# Reshaping a minibinder along the cleft of RimI

The surface covered by this binder was a cleft lined with tryptophans and leucines, with a glycine-rich loop at one end and charged side chains around the rim. It belongs to the target, the ribosomal protein S18 acetylase RimI from Carnobacteriaceae. The 65-residue minibinder laid its N-terminal loop along the cleft and rested its helices against the edges.

Target sequence: MTRKLVVRRAELKDEPFIKEMLQQAAQWLQTKGSKQWSGILKGEDRHNTSEAIKRGEVFIGRIDDQLAGMFVLWNHQSEWDEEFWGKDSSDAYVYLHRLTVQRSFSGQGISKQLLSEAKLYAKKKKNSAIRLDCIADNAYLNKLYQDIGFTYVGKKIDRIADGEKKDFHLYQCDLDSFN

Starting binder: SSDGEGALTDDMYPLIEESVEKFKEALSKLKSRKDKEKLAKEFAKYMKKNYGMSDLDEALEKLIQ

Folding the sequences together gives this model.
Amino acid sequence: MTRKLVVRRAELKDEPFIKEMLQQAAQWLQTKGSKQWSGILKGEDRHNTSEAIKRGEVFIGRIDDQLAGMFVLWNHQSEWDEEFWGKDSSDAYVYLHRLTVQRSFSGQGISKQLLSEAKLYAKKKKNSAIRLDCIADNAYLNKLYQDIGFTYVGKKIDRIADGEKKDFHLYQCDLDSFN
Amino acid sequence: SSDGEGALTDDMYPLIEESVEKFKEALSKLKSRKDKEKLAKEFAKYMKKNYGMSDLDEALEKLIQ
Repeated sequence: MTRKLVVRRAELKDEPFIKEMLQQAAQWLQTKGSKQWSGILKGEDRHNTSEAIKRGEVFIGRIDDQLAGMFVLWNHQSEWDEEFWGKDSSDAYVYLHRLTVQRSFSGQGISKQLLSEAKLYAKKKKNSAIRLDCIADNAYLNKLYQDIGFTYVGKKIDRIADGEKKDFHLYQCDLDSFN
Repeated sequence: SSDGEGALTDDMYPLIEESVEKFKEALSKLKSRKDKEKLAKEFAKYMKKNYGMSDLDEALEKLIQ
């Protein structure tokens, strides 16, 4: 029963499903004792989801018309990305955020497919690389990004996230052809 | 922005679920508060290192009371 993941830019009609998925993910984390994403539970929308959708920055993956996951690609730097990467006004880089898989679709390789689609999209847009960061102590995520072609390029220490100081690793995936 | 919030990927869900379930089962078999606190501290370190869950201490303290 292998079904195809279809990835596209989100539309405003998708916003309720995106918010529901993120809310459910945050609620699940709370049941495990984590305060990660607790702002979502408080109604915070730090990405301004409606506006991000209008700008074409939000991508969703669907299987049989069900939301299976998402990611965000920014072709501009937030204040966070400026602090992590240094100011850059070129079109060379896109910044990947909010990689999320719907829990009911866990174990089906959805995250790797979403990242592959992000690479395809950014390459079609003539970007040179995708950049992202992840928590340094999260051995699972660090291995995932390395396994799918991201290269460790640096770290930031003592950064505030979710009200706590955390260390972050910086990853970059070059998109230029090796031909 | 939510840049530092991390990501939730496919295998993280079942791996975290299994780890928490095993921890709760092991915890329920201990009678000493000292042993429960030691297990909870080790579990918190494990979850931080493997899944970046660094804010568990308060929740774990409630479980061992």

All structures and binding outcomes described here came from a structure prediction model, and none was measured. Each variant was made from the current lead, initially the starting binder, and compared with it.

## 1. Asp3 and Lys48

Swapping aspartate 3 to isoleucine in the N-terminal loop and lysine 48 to methionine in helix 2 left computed binding about level. Asp3 had sat against the target's Trp74, Trp80 and His97 and hydrogen-bonded to Ser78, whereas isoleucine only grazed Arg46 and Trp80. Met48 stayed beside target Asp137 without the salt bridge. Relief of repulsion from target Asp81 may have offset these losses. Neither swap was kept.

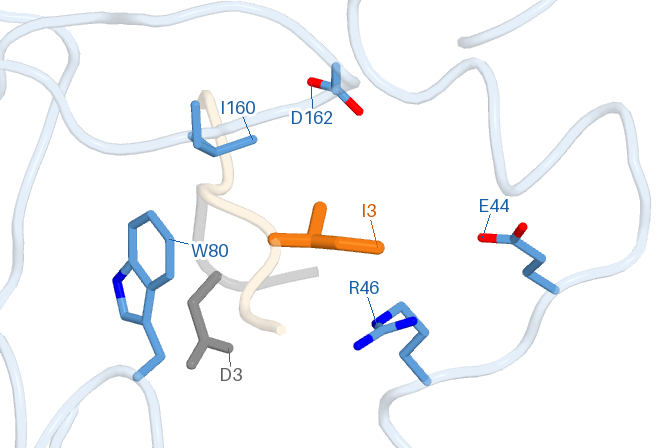
Aspartate 3 to isoleucine near target Arg46 and Trp80, with the old binder laid onto the new pose; the old side chain is gray, the new one orange and target residues blue. Dashes in these pictures mark polar contacts in a single prediction; the text follows the consensus of the predictions, so the two can differ.

## 2. Leu15 and Asp55

With leucine 15 to histidine in helix 1 and aspartate 55 to asparagine in the loop before helix 3, the variant was less likely to bind, by the model. Leu15 had leaned on target Tyr140, and Asp55 on target Lys35. The variant could not be placed reliably, so its contacts offered no explanation, and it was dropped.

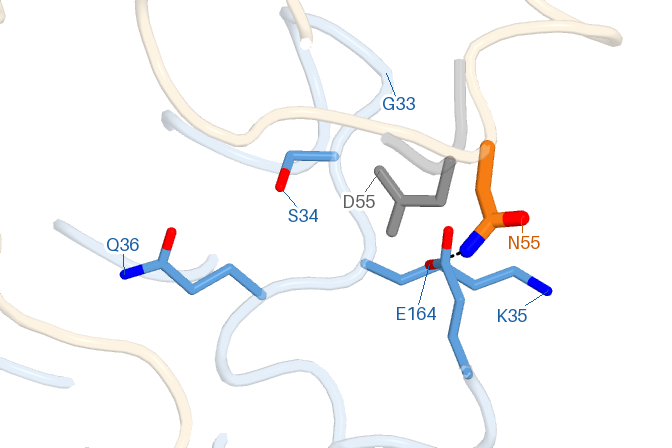
Aspartate 55 to asparagine, with target Lys35, Gln36 and Glu164.

## 3. Glu17 and Leu56

Changing glutamate 17 to aspartate in helix 1 and leucine 56 to glutamate in helix 3 was computed to be neutral. The shorter Asp17 lost the hydrogen bond to target Trp28 but paired with Arg103 as well as Lys32. Glu56 left the target's Gly33 and Ser34 and lay near the like charge of Glu164. Gains and losses perhaps cancelled, and the current lead stayed.

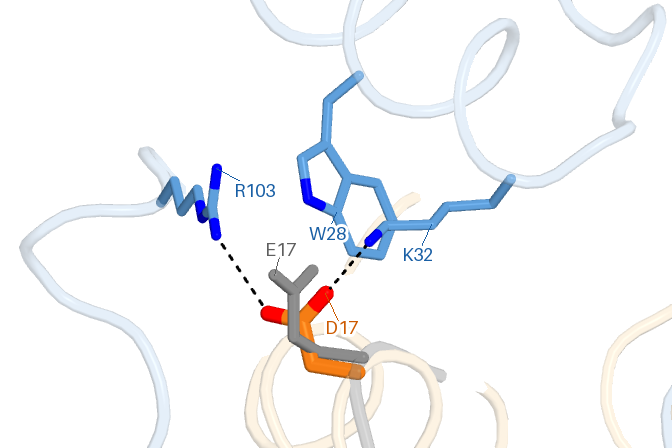
Glutamate 17 to aspartate, with target Trp28, Lys32 and Arg103.

## 4. Asp3 and Gly6

Aspartate 3 to alanine and glycine 6 to serine, both in the N-terminal loop, made little difference to computed binding and were not retained. Ala3 merely brushed target Trp80, while Ser6 stayed as loosely associated with target Gln36 and Trp37 as glycine had been. The contacts of Asp3 again seemed to bring little net benefit.

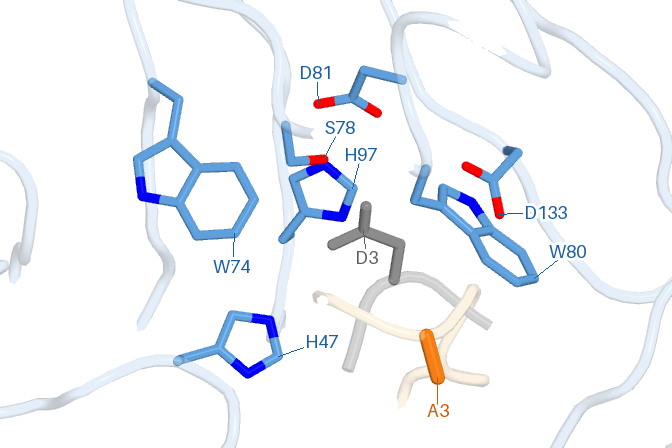
Aspartate 3 to alanine, with target Trp74, Ser78, Trp80 and His97.

## 5. Tyr13 and Lys48

Tyrosine 13 to histidine in helix 1, together with lysine 48 to arginine, was predicted to weaken binding, and the pair was discarded. His13 still lay among the target's Trp28, Arg103 and Ser106, but lacked tyrosine's hydrogen bond to the Val101 backbone. Arg48 preserved the salt bridge to target Asp137. Histidine's shorter reach was therefore the likelier cause, although the swaps were not separated and the binder's N-terminal loop also shed contacts.

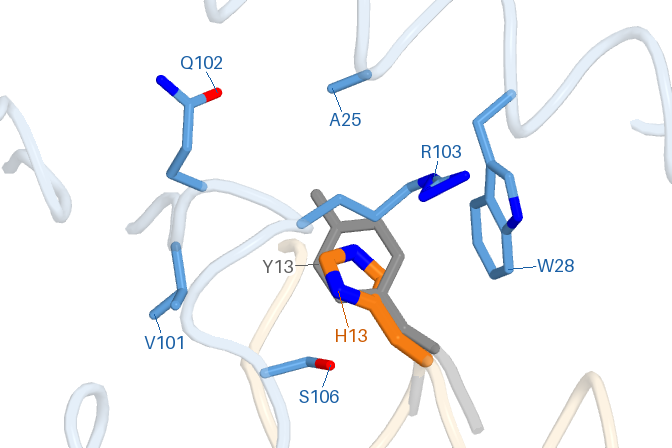
Tyrosine 13 to histidine, with target Trp28, Val101, Arg103 and Ser106.

## 6. Asp10 and Leu56

After aspartate 10 to proline at the start of helix 1 and leucine 56 to tyrosine, computed binding went down. Asp10 had hydrogen-bonded to the backbone of target Gly109, Ile110 and Ser111, where the glycine-rich loop enters a helix. Backbone amides in such a site suit a carboxylate, and proline could only rest against target Thr100 and Val101. That loss probably outweighed new hydrogen bonds from binder Asp11 to target Ser111, though Tyr56, against target Lys32 and Gly33, may have contributed. The variant was set aside.

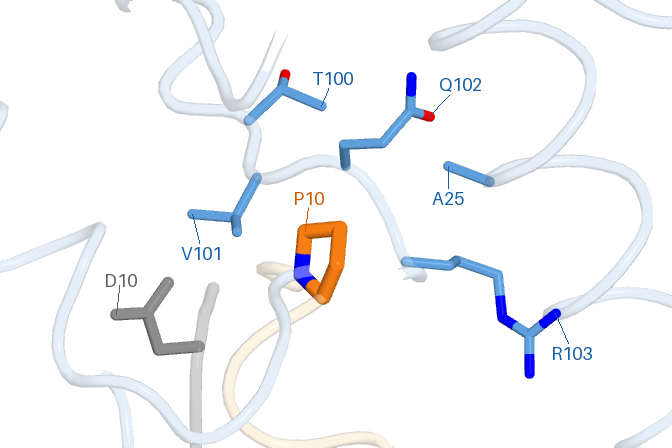
Aspartate 10 to proline near target Thr100 and Val101, with the old binder laid onto the new pose.

## 7. Ser1

Serine 1 to methionine left the binder about as likely to bind, by the model. Both side chains only skimmed the target around Arg46 and Trp80, so the added hydrophobic surface apparently found nowhere to bury itself. Serine stayed.

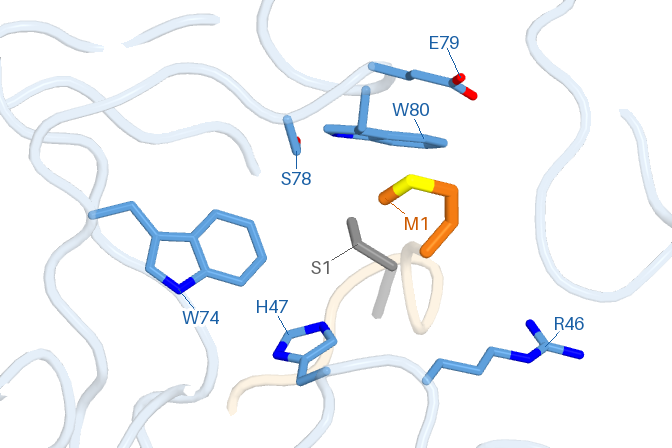
Serine 1 to methionine, with target Arg46, Glu79 and Trp80.

## 8. Asp3 and Asp55

Aspartate 3 to leucine with aspartate 55 to glutamine was predicted neither to strengthen nor to weaken binding. Leu3 touched target Trp74 and bonded through its backbone to His97. Gln55 replaced a repulsion from target Glu164 with hydrogen bonds to that residue and the Asp162 backbone. The contacts did not explain why this tidier chemistry brought no gain, and the current lead was unchanged.

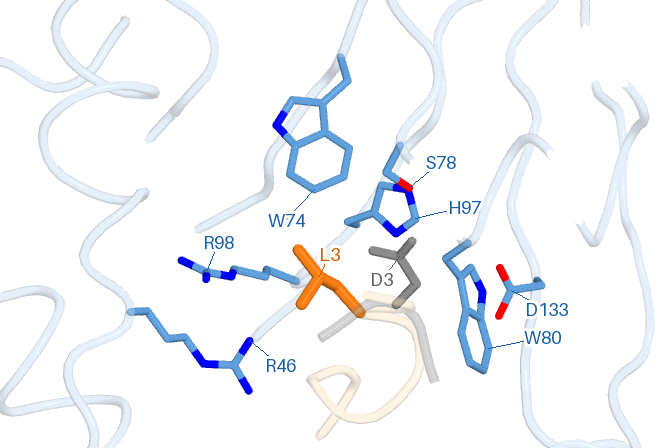
Aspartate 3 to leucine, with target Trp74, Trp80 and His97.

## 9. Ser54

Serine 54 to glutamate, in the loop before helix 3, scarcely moved computed binding and was not adopted. Serine had hydrogen-bonded to target Glu164. Glutamate brought a like charge there instead, but also lay against target Lys166, whose positive charge may have compensated.

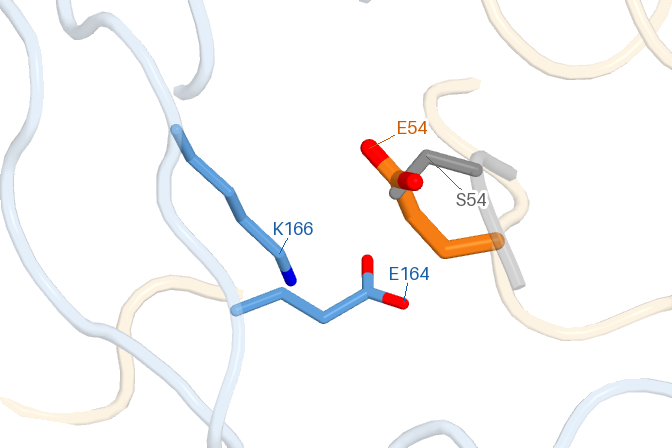
Serine 54 to glutamate, with target Glu164 and Lys166.

## 10. Glu5 and Gly6

The neighboring swaps glutamate 5 to proline and glycine 6 to serine were together computed to be neutral. Pro5 remained against target Trp37 but gave up the hydrogen bonds to it and Gln36, along with the Arg46 salt bridge. Ser6 met target Cys134, and the backbone of binder Gly52 bonded to target Gln36, possibly making up the difference. Neither swap went forward.

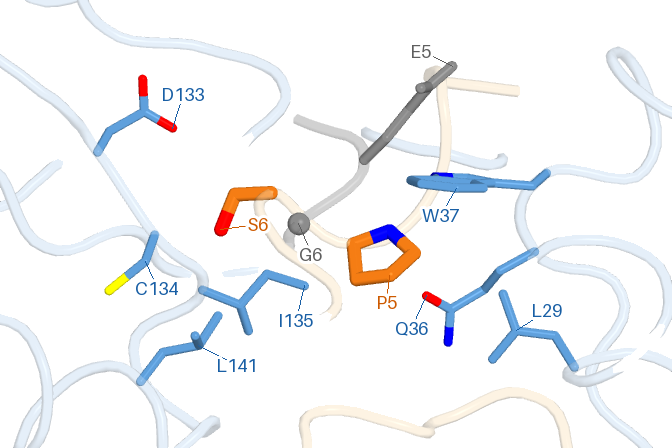
Glutamate 5 to proline and glycine 6 to serine, with target Gln36, Trp37 and Cys134.

## 11. Gly6

With glycine 6 to leucine, computed binding held steady, so glycine remained. Leucine turned a glancing contact with target Trp37 into real packing, but binder Asp3 slipped from target Trp74 and Ser78. Hydrophobic bulk alone seemed insufficient here.

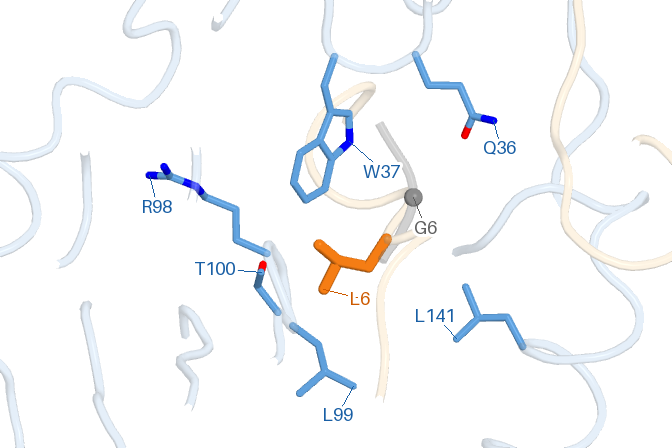
Glycine 6 to leucine, with target Gln36, Trp37 and Leu99.

## 12. Gly6

Glycine 6 to methionine was predicted to strengthen binding, and this variant became the current lead. Met6 reached the target's Leu29 and Gln36, and its backbone hydrogen-bonded to Trp37. Neither serine nor leucine had reached target Leu29, which suggested that a long, flexible, unbranched side chain fitted this hydrophobic wall better.

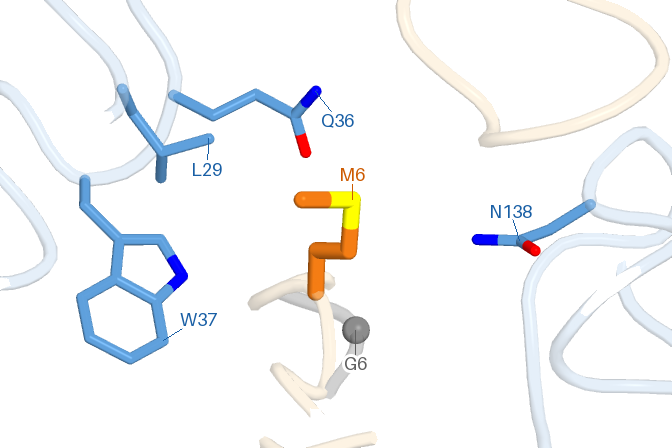
Glycine 6 to methionine, with target Leu29, Gln36 and Trp37.

## 13. Ala7 and Tyr51

On the Met6 background, alanine 7 to isoleucine in the N-terminal loop and tyrosine 51 to threonine at the end of helix 2 were computed to be strongly favorable. Both were carried forward. Ile7 met the same target residues as alanine, Leu99 and Leu141, presumably filling the space between them more fully. Thr51 gave up tyrosine's contact with target Tyr140 and the backbone hydrogen bond to Asn138, and was left only skirting Ile135 and Asn138.

Elsewhere, the binder's Ser1 gained target Phe168 and its Ser2 bonded to target His97, while its Met6 and Leu8 lost some contacts. Better filling, room to resettle once the tyrosine was gone, or both could account for the gain.

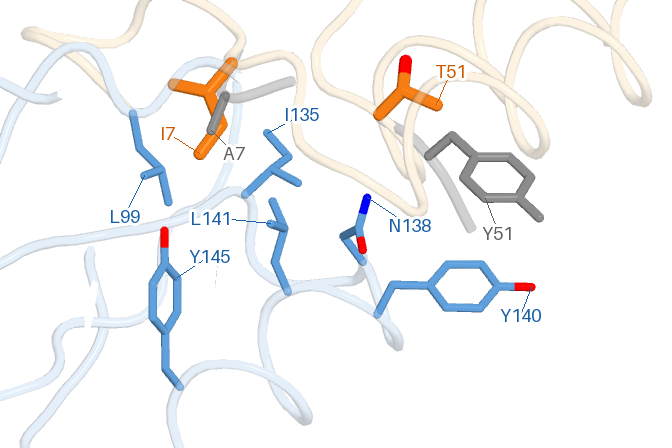
Alanine 7 to isoleucine and tyrosine 51 to threonine, with target Leu99, Asn138, Tyr140 and Leu141.

## 14. Ile7

Isoleucine 7 to leucine was computed to be unfavorable, and isoleucine was kept. Leucine left the target's Leu99 and Leu141 and lay against Arg98 instead. Since these side chains are the same size, shape was the probable cause: branching next to the backbone may have directed isoleucine into the hydrophobic patch.

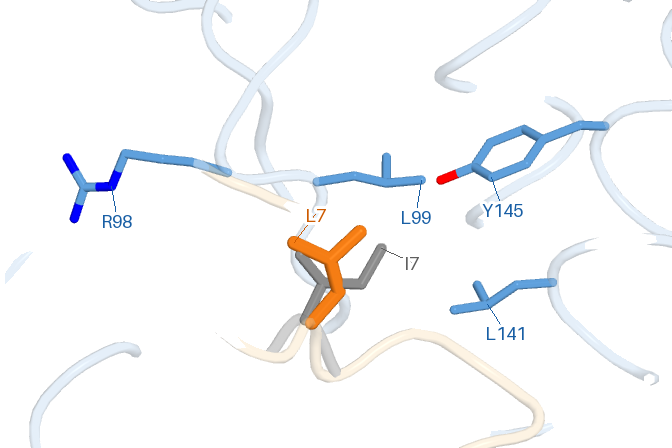
Isoleucine 7 to leucine, with target Arg98, Leu99 and Leu141.

## 15. Asp10

Aspartate 10 to leucine made the variant far less likely to bind, by the model, and was rejected. In the current lead, Asp10 hydrogen-bonded along the target backbone from Gly107 to Ser111 and to the Ser111 side chain. No dependable pose emerged for the variant, but a leucine side chain cannot accept hydrogen bonds and would presumably have left those amides unsatisfied, as proline would.

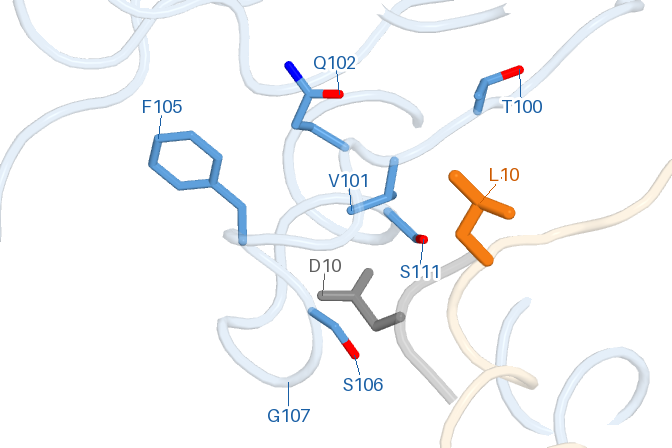
Aspartate 10 to leucine near target Val101, Gly107 and Ser111, with the variant laid onto the earlier design's pose.

## The resulting binder

The best design was variant 13, carrying glycine 6 to methionine, alanine 7 to isoleucine and tyrosine 51 to threonine. By the model, it was far more likely to bind than the starting binder, and its interface was predicted with confidence.

Final binder: SSDGEMILTDDMYPLIEESVEKFKEALSKLKSRKDKEKLAKEFAKYMKKNTGMSDLDEALEKLIQ

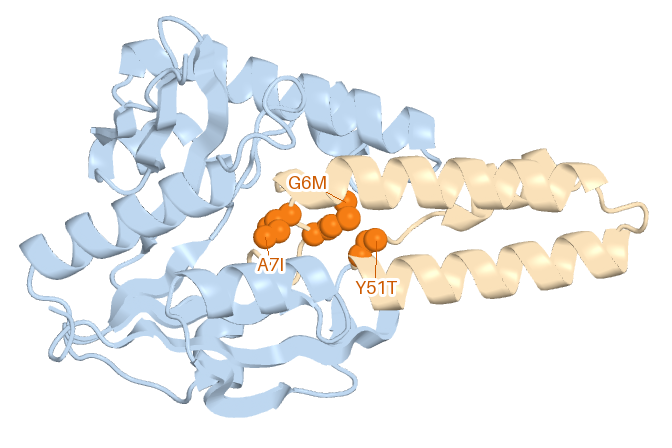
The whole final complex, with the target pale blue, the binder pale orange and side chains that differ from the start as orange spheres.

## What this target wants

The predictions favored an interface built on binder positions 6 to 13. The clearest preference was for aspartate at 10, facing the backbone of the target's glycine-rich loop. They also favored methionine at 6, reaching target Leu29 and Trp37, and isoleucine at 7, against target Leu99 and Leu141; isoleucine's gain over alanine was seen only alongside the smaller threonine at 51. Tyrosine seemed preferable at 13, where it bonded to the target's Val101 backbone. The binder's Leu8 and Thr9 also lined the cleft but were never varied.

Swaps at binder positions 1, 3, 5, 17 and 54 were tolerated without predicted gain, as were some at 48, 55 and 56. The predictions argued against a nonpolar residue at 10 and leucine in place of isoleucine at 7. Less certainly, since each came with another swap, they also argued against histidine at 13 or 15.